Student: The target is bacterial small ribosomal subunit protein uS8: MDPVADMLVTIKNGYMAKKAQVIIPYSKFKFEIAKILEKEQFIGKVTKKDSRLPAGKAKIEVELLYDKQKPKISEIKRVSKLGLRVYTKGKNIKGIKGGKGIIIISTPKGVMTGSQAKAKNLGGEVICQVW

The starting minibinder is: GRRRLREIEREFREFLREHPEVSEEVIRLFREFLRELRRLESEEERERLAERMAKKLAELYEKTDDWMYIELIAIVLQ

The predicted pose of the binder on its target:
Amino acid sequence: MDPVADMLVTIKNGYMAKKAQVIIPYSKFKFEIAKILEKEQFIGKVTKKDSRLPAGKAKIEVELLYDKQKPKISEIKRVSKLGLRVYTKGKNIKGIKGGKGIIIISTPKGVMTGSQAKAKNLGGEVICQVW
Amino acid sequence: GRRRLREIEREFREFLREHPEVSEEVIRLFREFLRELRRLESEEERERLAERMAKKLAELYEKTDDWMYIELIAIVLQ
Repeated sequence: MDPVADMLVTIKNGYMAKKAQVIIPYSKFKFEIAKILEKEQFIGKVTKKDSRLPAGKAKIEVELLYDKQKPKISEIKRVSKLGLRVYTKGKNIKGIKGGKGIIIISTPKGVMTGSQAKAKNLGGEVICQVW
Repeated sequence: GRRRLREIEREFREFLREHPEVSEEVIRLFREFLRELRRLESEEERERLAERMAKKLAELYEKTDDWMYIELIAIVLQ
């Protein structure tokens, strides 16, 4: 089971089905990744929804964004997954061609974009590429 | 399935156009991966093969610091 991969697939499938929103089971790590996508305008509003039931589980509500019916995400490509962690030094991080997209990286200082990590000379686990 | 394999093949061709400096050894490794991937009958087996290939590419990245291996991992794991 790879919860981050499942989240990325859910978002990708939501865009292919032209949905307005997708719902993802909450985790702090997934929420941090989603907030980066929100800030970079690849998805819309990201909201944590706590359960009203004591045993209920929190969810992440993710609004999907379209520009004249075109999804704001062209591609999401996973790099690390459960059982295969891919690490990089901050100085080695390259942007996606021409700076049109982002790389999401998990660093000791938190989840951030590849350009932020490179500027801070922070290495970490390369999660995915998005454009 | 067959859509995923075609997508991987398409993206590898694009990768080769963007990286004319890539060694013949890397090309042979990836083409062998594609041949094995096509031969397998179950998606579970294809996923395990993709994970093994991604591990090899990650090791090559660690040895070389060449970002092209990160790009190849992304192609393989889609």

Tutor: Every structure and every effect on binding here is a computational prediction about the interface, not a measurement.

Student: Would you expect A to M at position 74, with L to M at position 77, to destabilise the complex?

Tutor: No, its predicted stability stays about the same. In the binder's fourth helix, M74 keeps alanine's contact with target K77 and also reaches V79 and Q129. M77 still lies against target K81, but the backbone hydrogen bond to R78 is gone. Gain and loss may cancel, and the starting design stays.

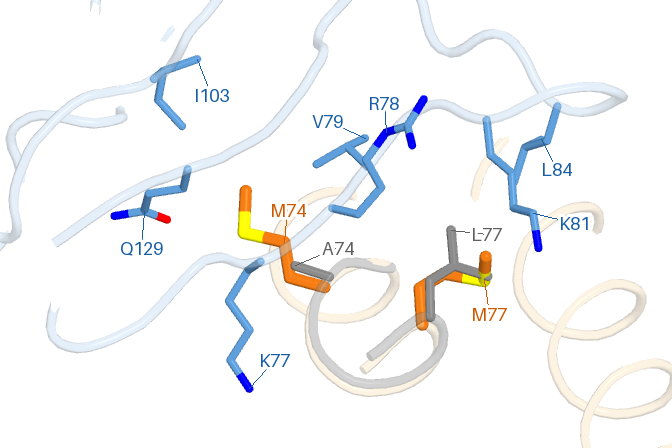
A to M at 74 and L to M at 77 near target K77, V79, K81 and Q129, with old side chains gray, new ones orange and target residues blue. Throughout, dashed lines are the polar contacts of just the one model drawn; a bond that most other predictions lack is treated as absent in the text.

Student: Assume D to T at position 65 and I to K at position 73 were introduced. Is binding predicted to drop?

Tutor: Yes, it's predicted to drop sharply, with no reliable pose for the mutant. The binder's loop residue D65 normally pairs with target K89 and hydrogen-bonds to N92, while I73 covers target V79 and V86. A charged lysine probably suits those valines poorly, though either mutation could contribute.

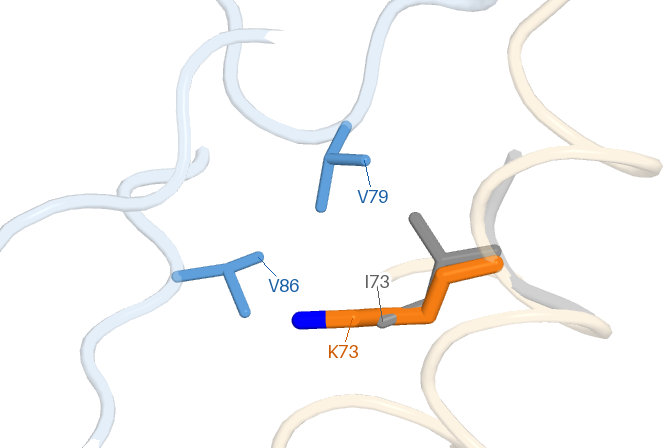
I to K at 73, laid onto the earlier design's pose beside target V79 and V86.

Student: Can E to W at position 51, with A to D at position 74, be regarded as beneficial?

Tutor: No, the pair is predicted to be highly detrimental, and the binder's placement becomes uncertain. Tryptophan cannot keep the salt bridge from E51, in the third helix, to target K81. Aspartate might seem suited to target K77, but burying its charge near V79 may be costly.

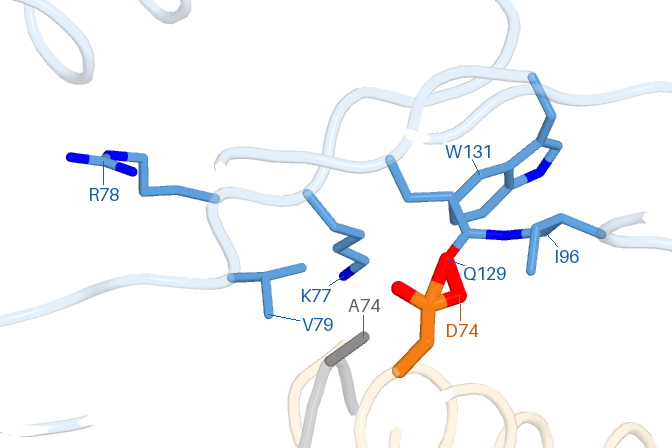
A to D at 74 among target K77, V79 and Q129.

Student: Is this binder improved by E to W at position 18 and L to D at position 77?

Tutor: It appears not; predicted binding hardly changes. W18, in the first helix, rests on target K97 and G98. D77 forms a salt bridge with target K81, but binder E51 loses its own, and the backbone bond to target R78 disappears. The lysine seems merely to swap partners.

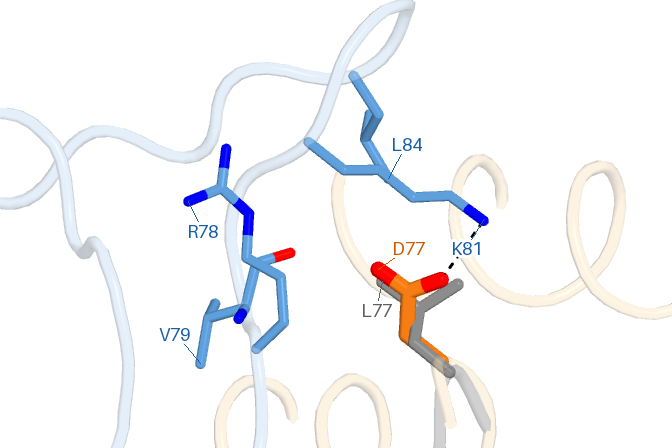
L to D at 77 beside target R78, V79 and K81.

Student: Would E to R at position 7 and A to V at position 54 hurt how this binder sticks?

Tutor: Yes, they're predicted to hurt. Binder E7 has no steady partner, and A54 only grazes target L84. With no trustworthy pose for the mutant, the contacts don't explain the decline.

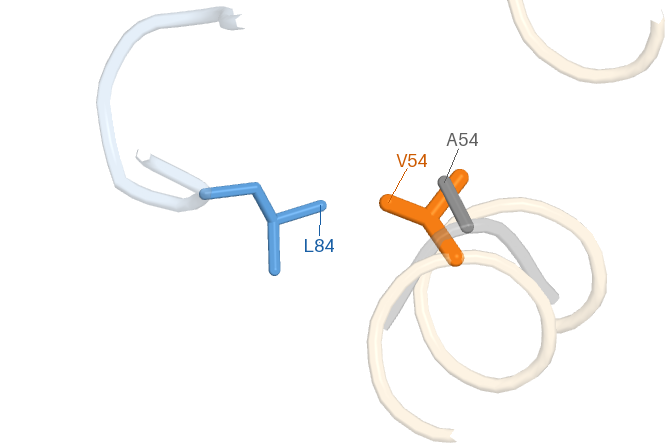
A to V at 54 next to target L84.

Student: Any binding penalty from Y to E at position 61 with A to L at position 74?

Tutor: Yes, a predicted penalty, and no dependable pose. Y61, in the binder's third helix, leans on target T88 and hydrogen-bonds to it. Glutamate may replace that ring poorly, or branched leucine may fit awkwardly by target K77.

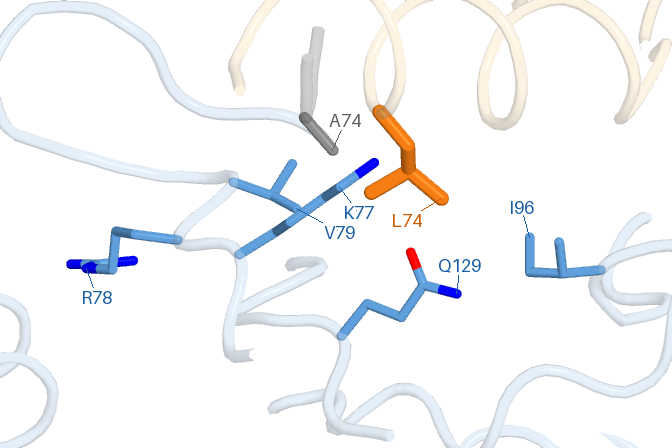
A to L at 74 near target K77, V79 and Q129.

Student: Would you expect Y to F at position 61 and D to G at position 65 to destabilise the complex?

Tutor: Yes, it is likely destabilised, and its arrangement is unclear. Phenylalanine lacks the hydroxyl for bonding to target T88, and glycine has no side chain for target K89 or N92. Giving up both sets of polar contacts may be too much.

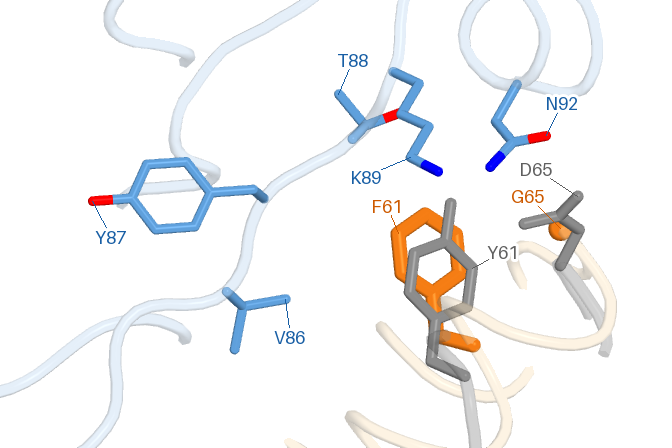
Y to F at 61 and D to G at 65 by target T88, K89 and N92.

Student: Assume A to Y at position 54 and K to L at position 55. Is binding predicted to drop?

Tutor: Yes, it's predicted to fall steeply. Both third-helix positions face target L84, which K55 presses against and A54 just brushes. A bulky tyrosine could crowd that spot, but there is no credible pose to confirm it.

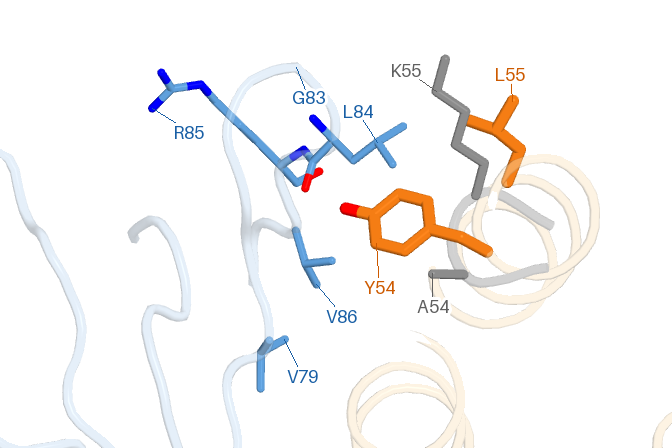
A to Y at 54 and K to L at 55 around target G83, L84 and V86.

Student: Can Y to T at position 61, with A to E at position 74, be considered beneficial?

Tutor: No, the prediction is strongly detrimental, leaving the binder without a settled position. Threonine probably falls short of target T88. This is also another poor result with an acid at binder position 74, although neither acid comes alone.

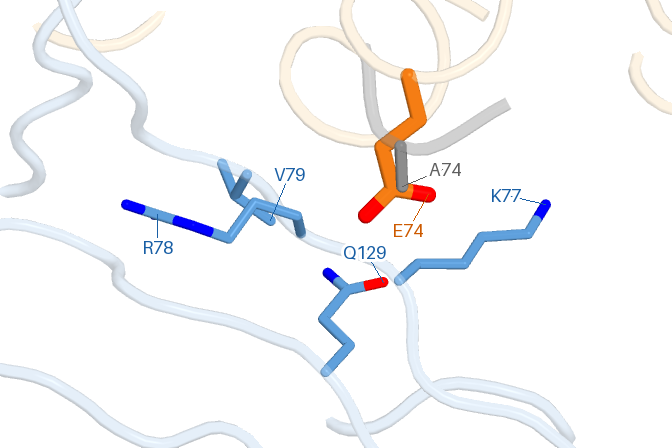
A to E at 74 facing target K77, V79 and Q129.

Student: Is the binder improved by I to M at position 73 and A to M at position 74?

Tutor: It appears not; predicted binding worsens. M74 again reaches target K77, V79 and Q129, but M73 leaves target V79 for L84 while keeping V86. Binder L77 also slips off target K81. Isoleucine's compact, branched shape may fit the valines better.

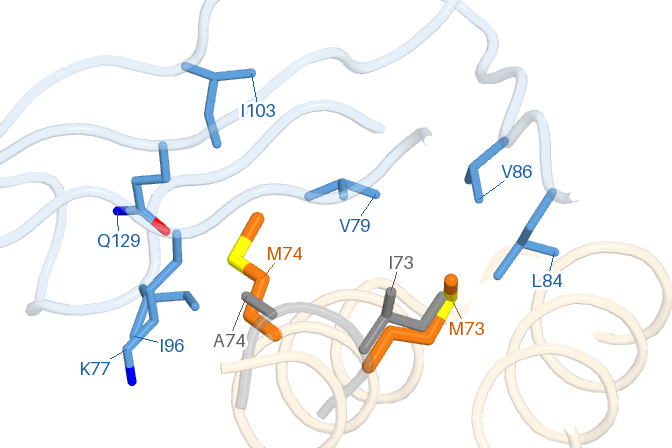
I to M at 73 and A to M at 74 over target K77, V79, L84 and V86.

Student: Would D to G at position 65 and A to M at position 74 hurt how it sticks?

Tutor: No, they're predicted to help, actually. G65 gives up the bonds to target K89 and N92, while M74 spreads across target K77, V79 and Q129. Binder W67 trades target T88 for V126. Broader nonpolar contact and a more flexible loop may work together. This becomes the best design so far, and both mutations carry forward.

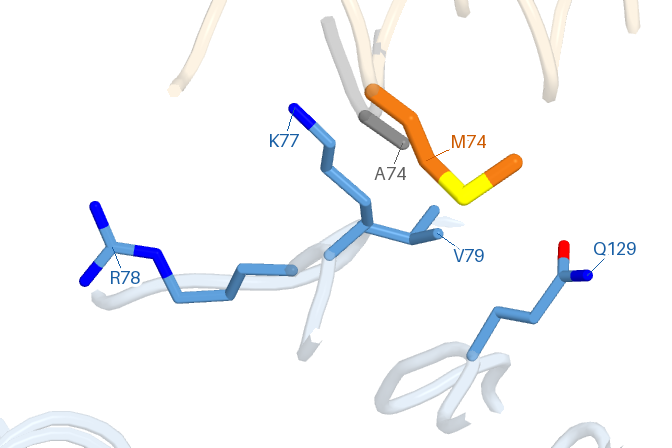
A to M at 74 against target K77, V79 and Q129.

Student: Any binding penalty from E to V at position 18 and A to L at position 54?

Tutor: Yes, a penalty is predicted. V18 loses a glancing contact with target K97, while L54 settles against target L84 and binder L77 gains target V79. The contacts don't explain this well; extra packing is no guarantee of improvement.

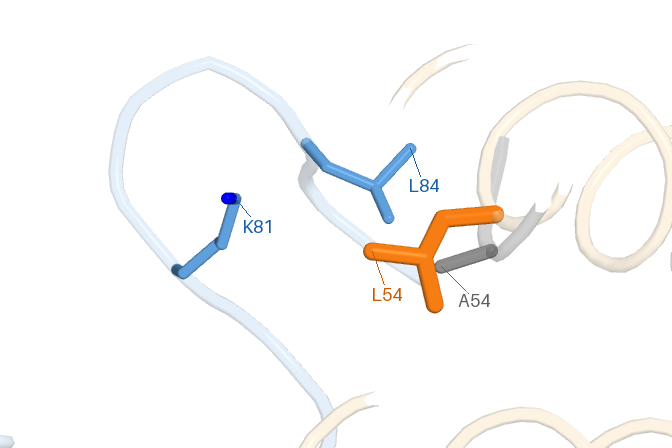
A to L at 54 near target K81 and L84.

Student: Would you expect E to Y at position 11 and G to H at position 65 to destabilise the complex?

Tutor: Yes, severe destabilisation is predicted, with no convincing pose. Tyrosine removes the salt bridge from first-helix E11 to target K77, and histidine may restrict the binder's loop beside target N92. Either could matter.

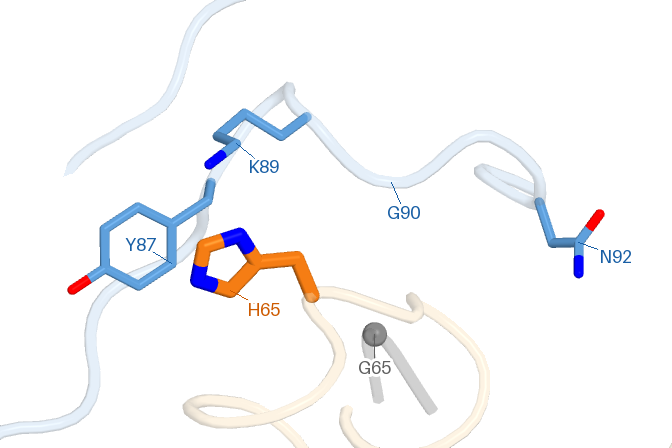
G to H at 65 beside target Y87, K89 and N92.

Student: Suppose K to I at position 55 and Y to T at position 61 were introduced. Is binding predicted to drop?

Tutor: Yes, it's predicted to drop. I55 only skims target L84, much as K55 does in the best design so far. T61 loses both the packing and the hydrogen bond with target T88 and scarcely reaches Y87, which seems the likelier cost.

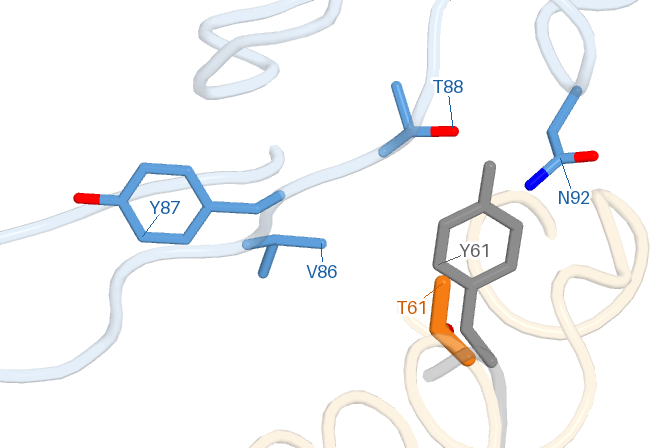
Y to T at 61 near target Y87 and T88.

Student: Can E to D at position 11, with E to F at position 51, be regarded as beneficial?

Tutor: No, they're predicted to be inconsequential, and neither is kept. The shorter D11 preserves the salt bridge to target K77. F51 lies on target G83 and L84, but binder positions 47 and 51 both lose salt bridges to target K81, perhaps an even trade.

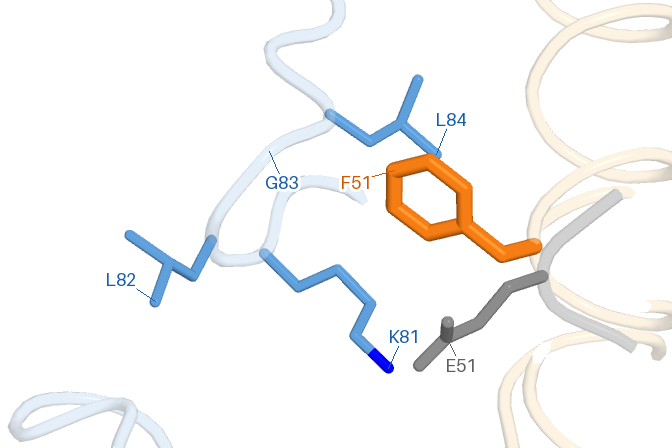
E to F at 51 by target K81, G83 and L84.

Student: Is the binder improved by E to A at position 18 and I to T at position 73?

Tutor: It appears not; predicted binding is far worse, and the pose is unresolved. E18 hardly meets target K97, whereas I73 sits on target V79. A smaller, polar threonine on that hydrophobic patch is the stronger suspect.

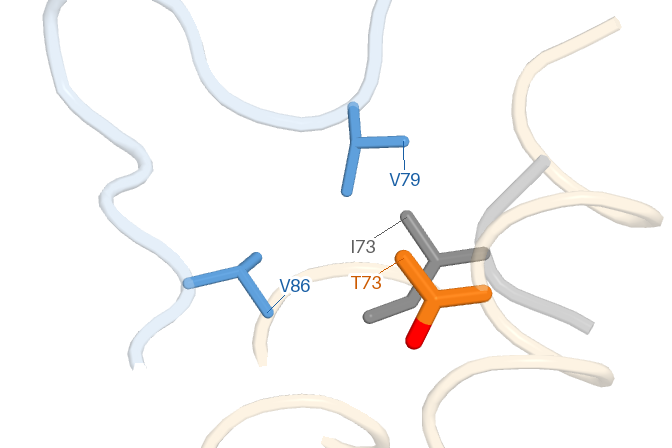
I to T at 73 opposite target V79 and V86.

Student: Would E to K at position 7 and E to L at position 51 hurt how it sticks?

Tutor: No, they're expected to help. Where E7 has no steady contact, K7 forms a salt bridge with target E75, despite the like charge of target K77 nearby. L51 exchanges the bridge to target K81 for hydrophobic contact with L84. Either may supply the gain, and both join the best design so far.

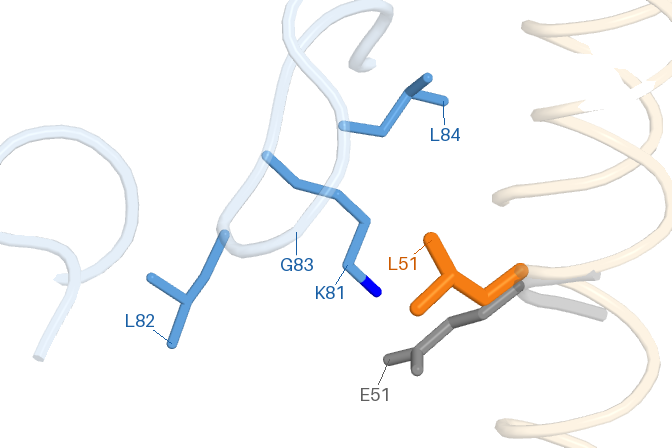
E to L at 51 near target K81 and L84.

Student: Any binding penalty from Y to F at position 61 and G to D at position 65?

Tutor: Yes, a computed penalty. F61 touches target V86 and T88 but loses the hydrogen bond. D65 bonds to target N92 without regaining K89, and binder L51 comes off target L84. New contacts, including binder H19 on target K97, apparently don't compensate.

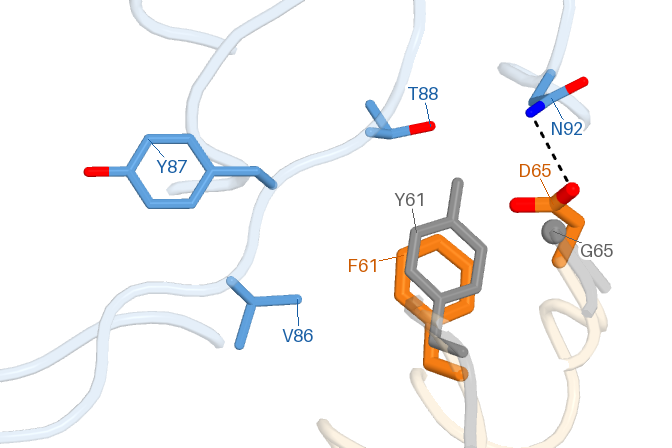
Y to F at 61 and G to D at 65 alongside target V86, T88 and N92.

Student: Would you expect Y to H at position 61 and L to N at position 77 to destabilise the complex?

Tutor: No, it is predicted to be stabilised, and both mutations are kept. Like tyrosine, H61 offers target T88 a ring and a hydrogen bond. N77 retains leucine's contact with target K81 and adds hydrogen bonds to it and to the backbone of R78 and V79. An amide both donates and accepts such bonds, which plausibly suits this exposed backbone.

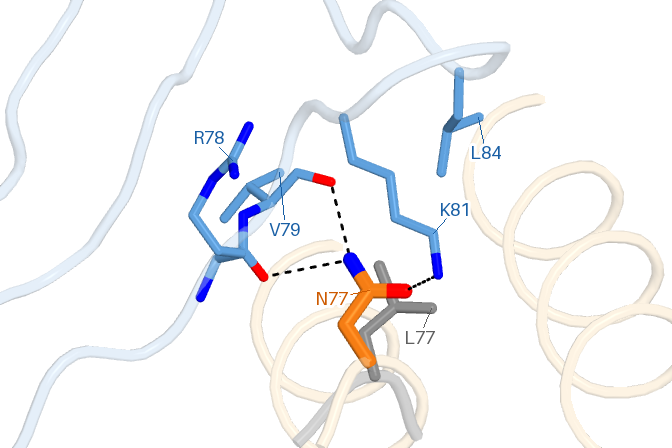
L to N at 77 beside target R78, V79 and K81.

Student: Which design is best overall?

Tutor: That mutant, with a confidently modelled interface and predicted binding far better than at the start. It carries K7, L51, H61, G65, M74 and N77: GRRRLRKIEREFREFLREHPEVSEEVIRLFREFLRELRRLESEEERERLALRMAKKLAELHEKTGDWMYIELIMIVNQ

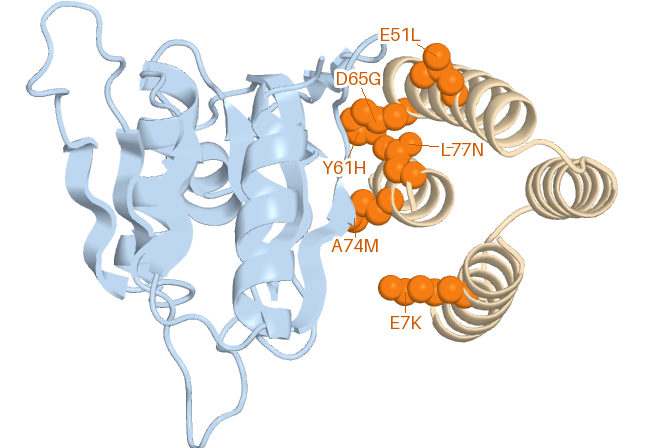
The whole final complex, with the target pale blue, the binder pale orange and side chains that differ from the start as orange spheres.

Student: What does this target want from a binder?

Tutor: The predictions favor a hydrophobic fourth helix. Binder W67 nestles among target T88, I93, K94, I103 and V126, I70 and I73 cover target V79, with I73 also on V86, and M74 stretches toward target Q129. W67 and I70 are never varied, and the mutations come in pairs, so individual preferences are inferences.

Around that core, they favor matched polar groups: a lysine at 7 for target E75, an acid at 11 for target K77, a hydrogen-bonding ring at 61 for target T88, and an amide at 77 for the target's backbone. Glycine at 65 does well alongside M74, as does leucine at 51 alongside K7. They disfavor charged or polar residues at 73, acids at 74, larger side chains at 54, and losing the hydrogen bond from 61.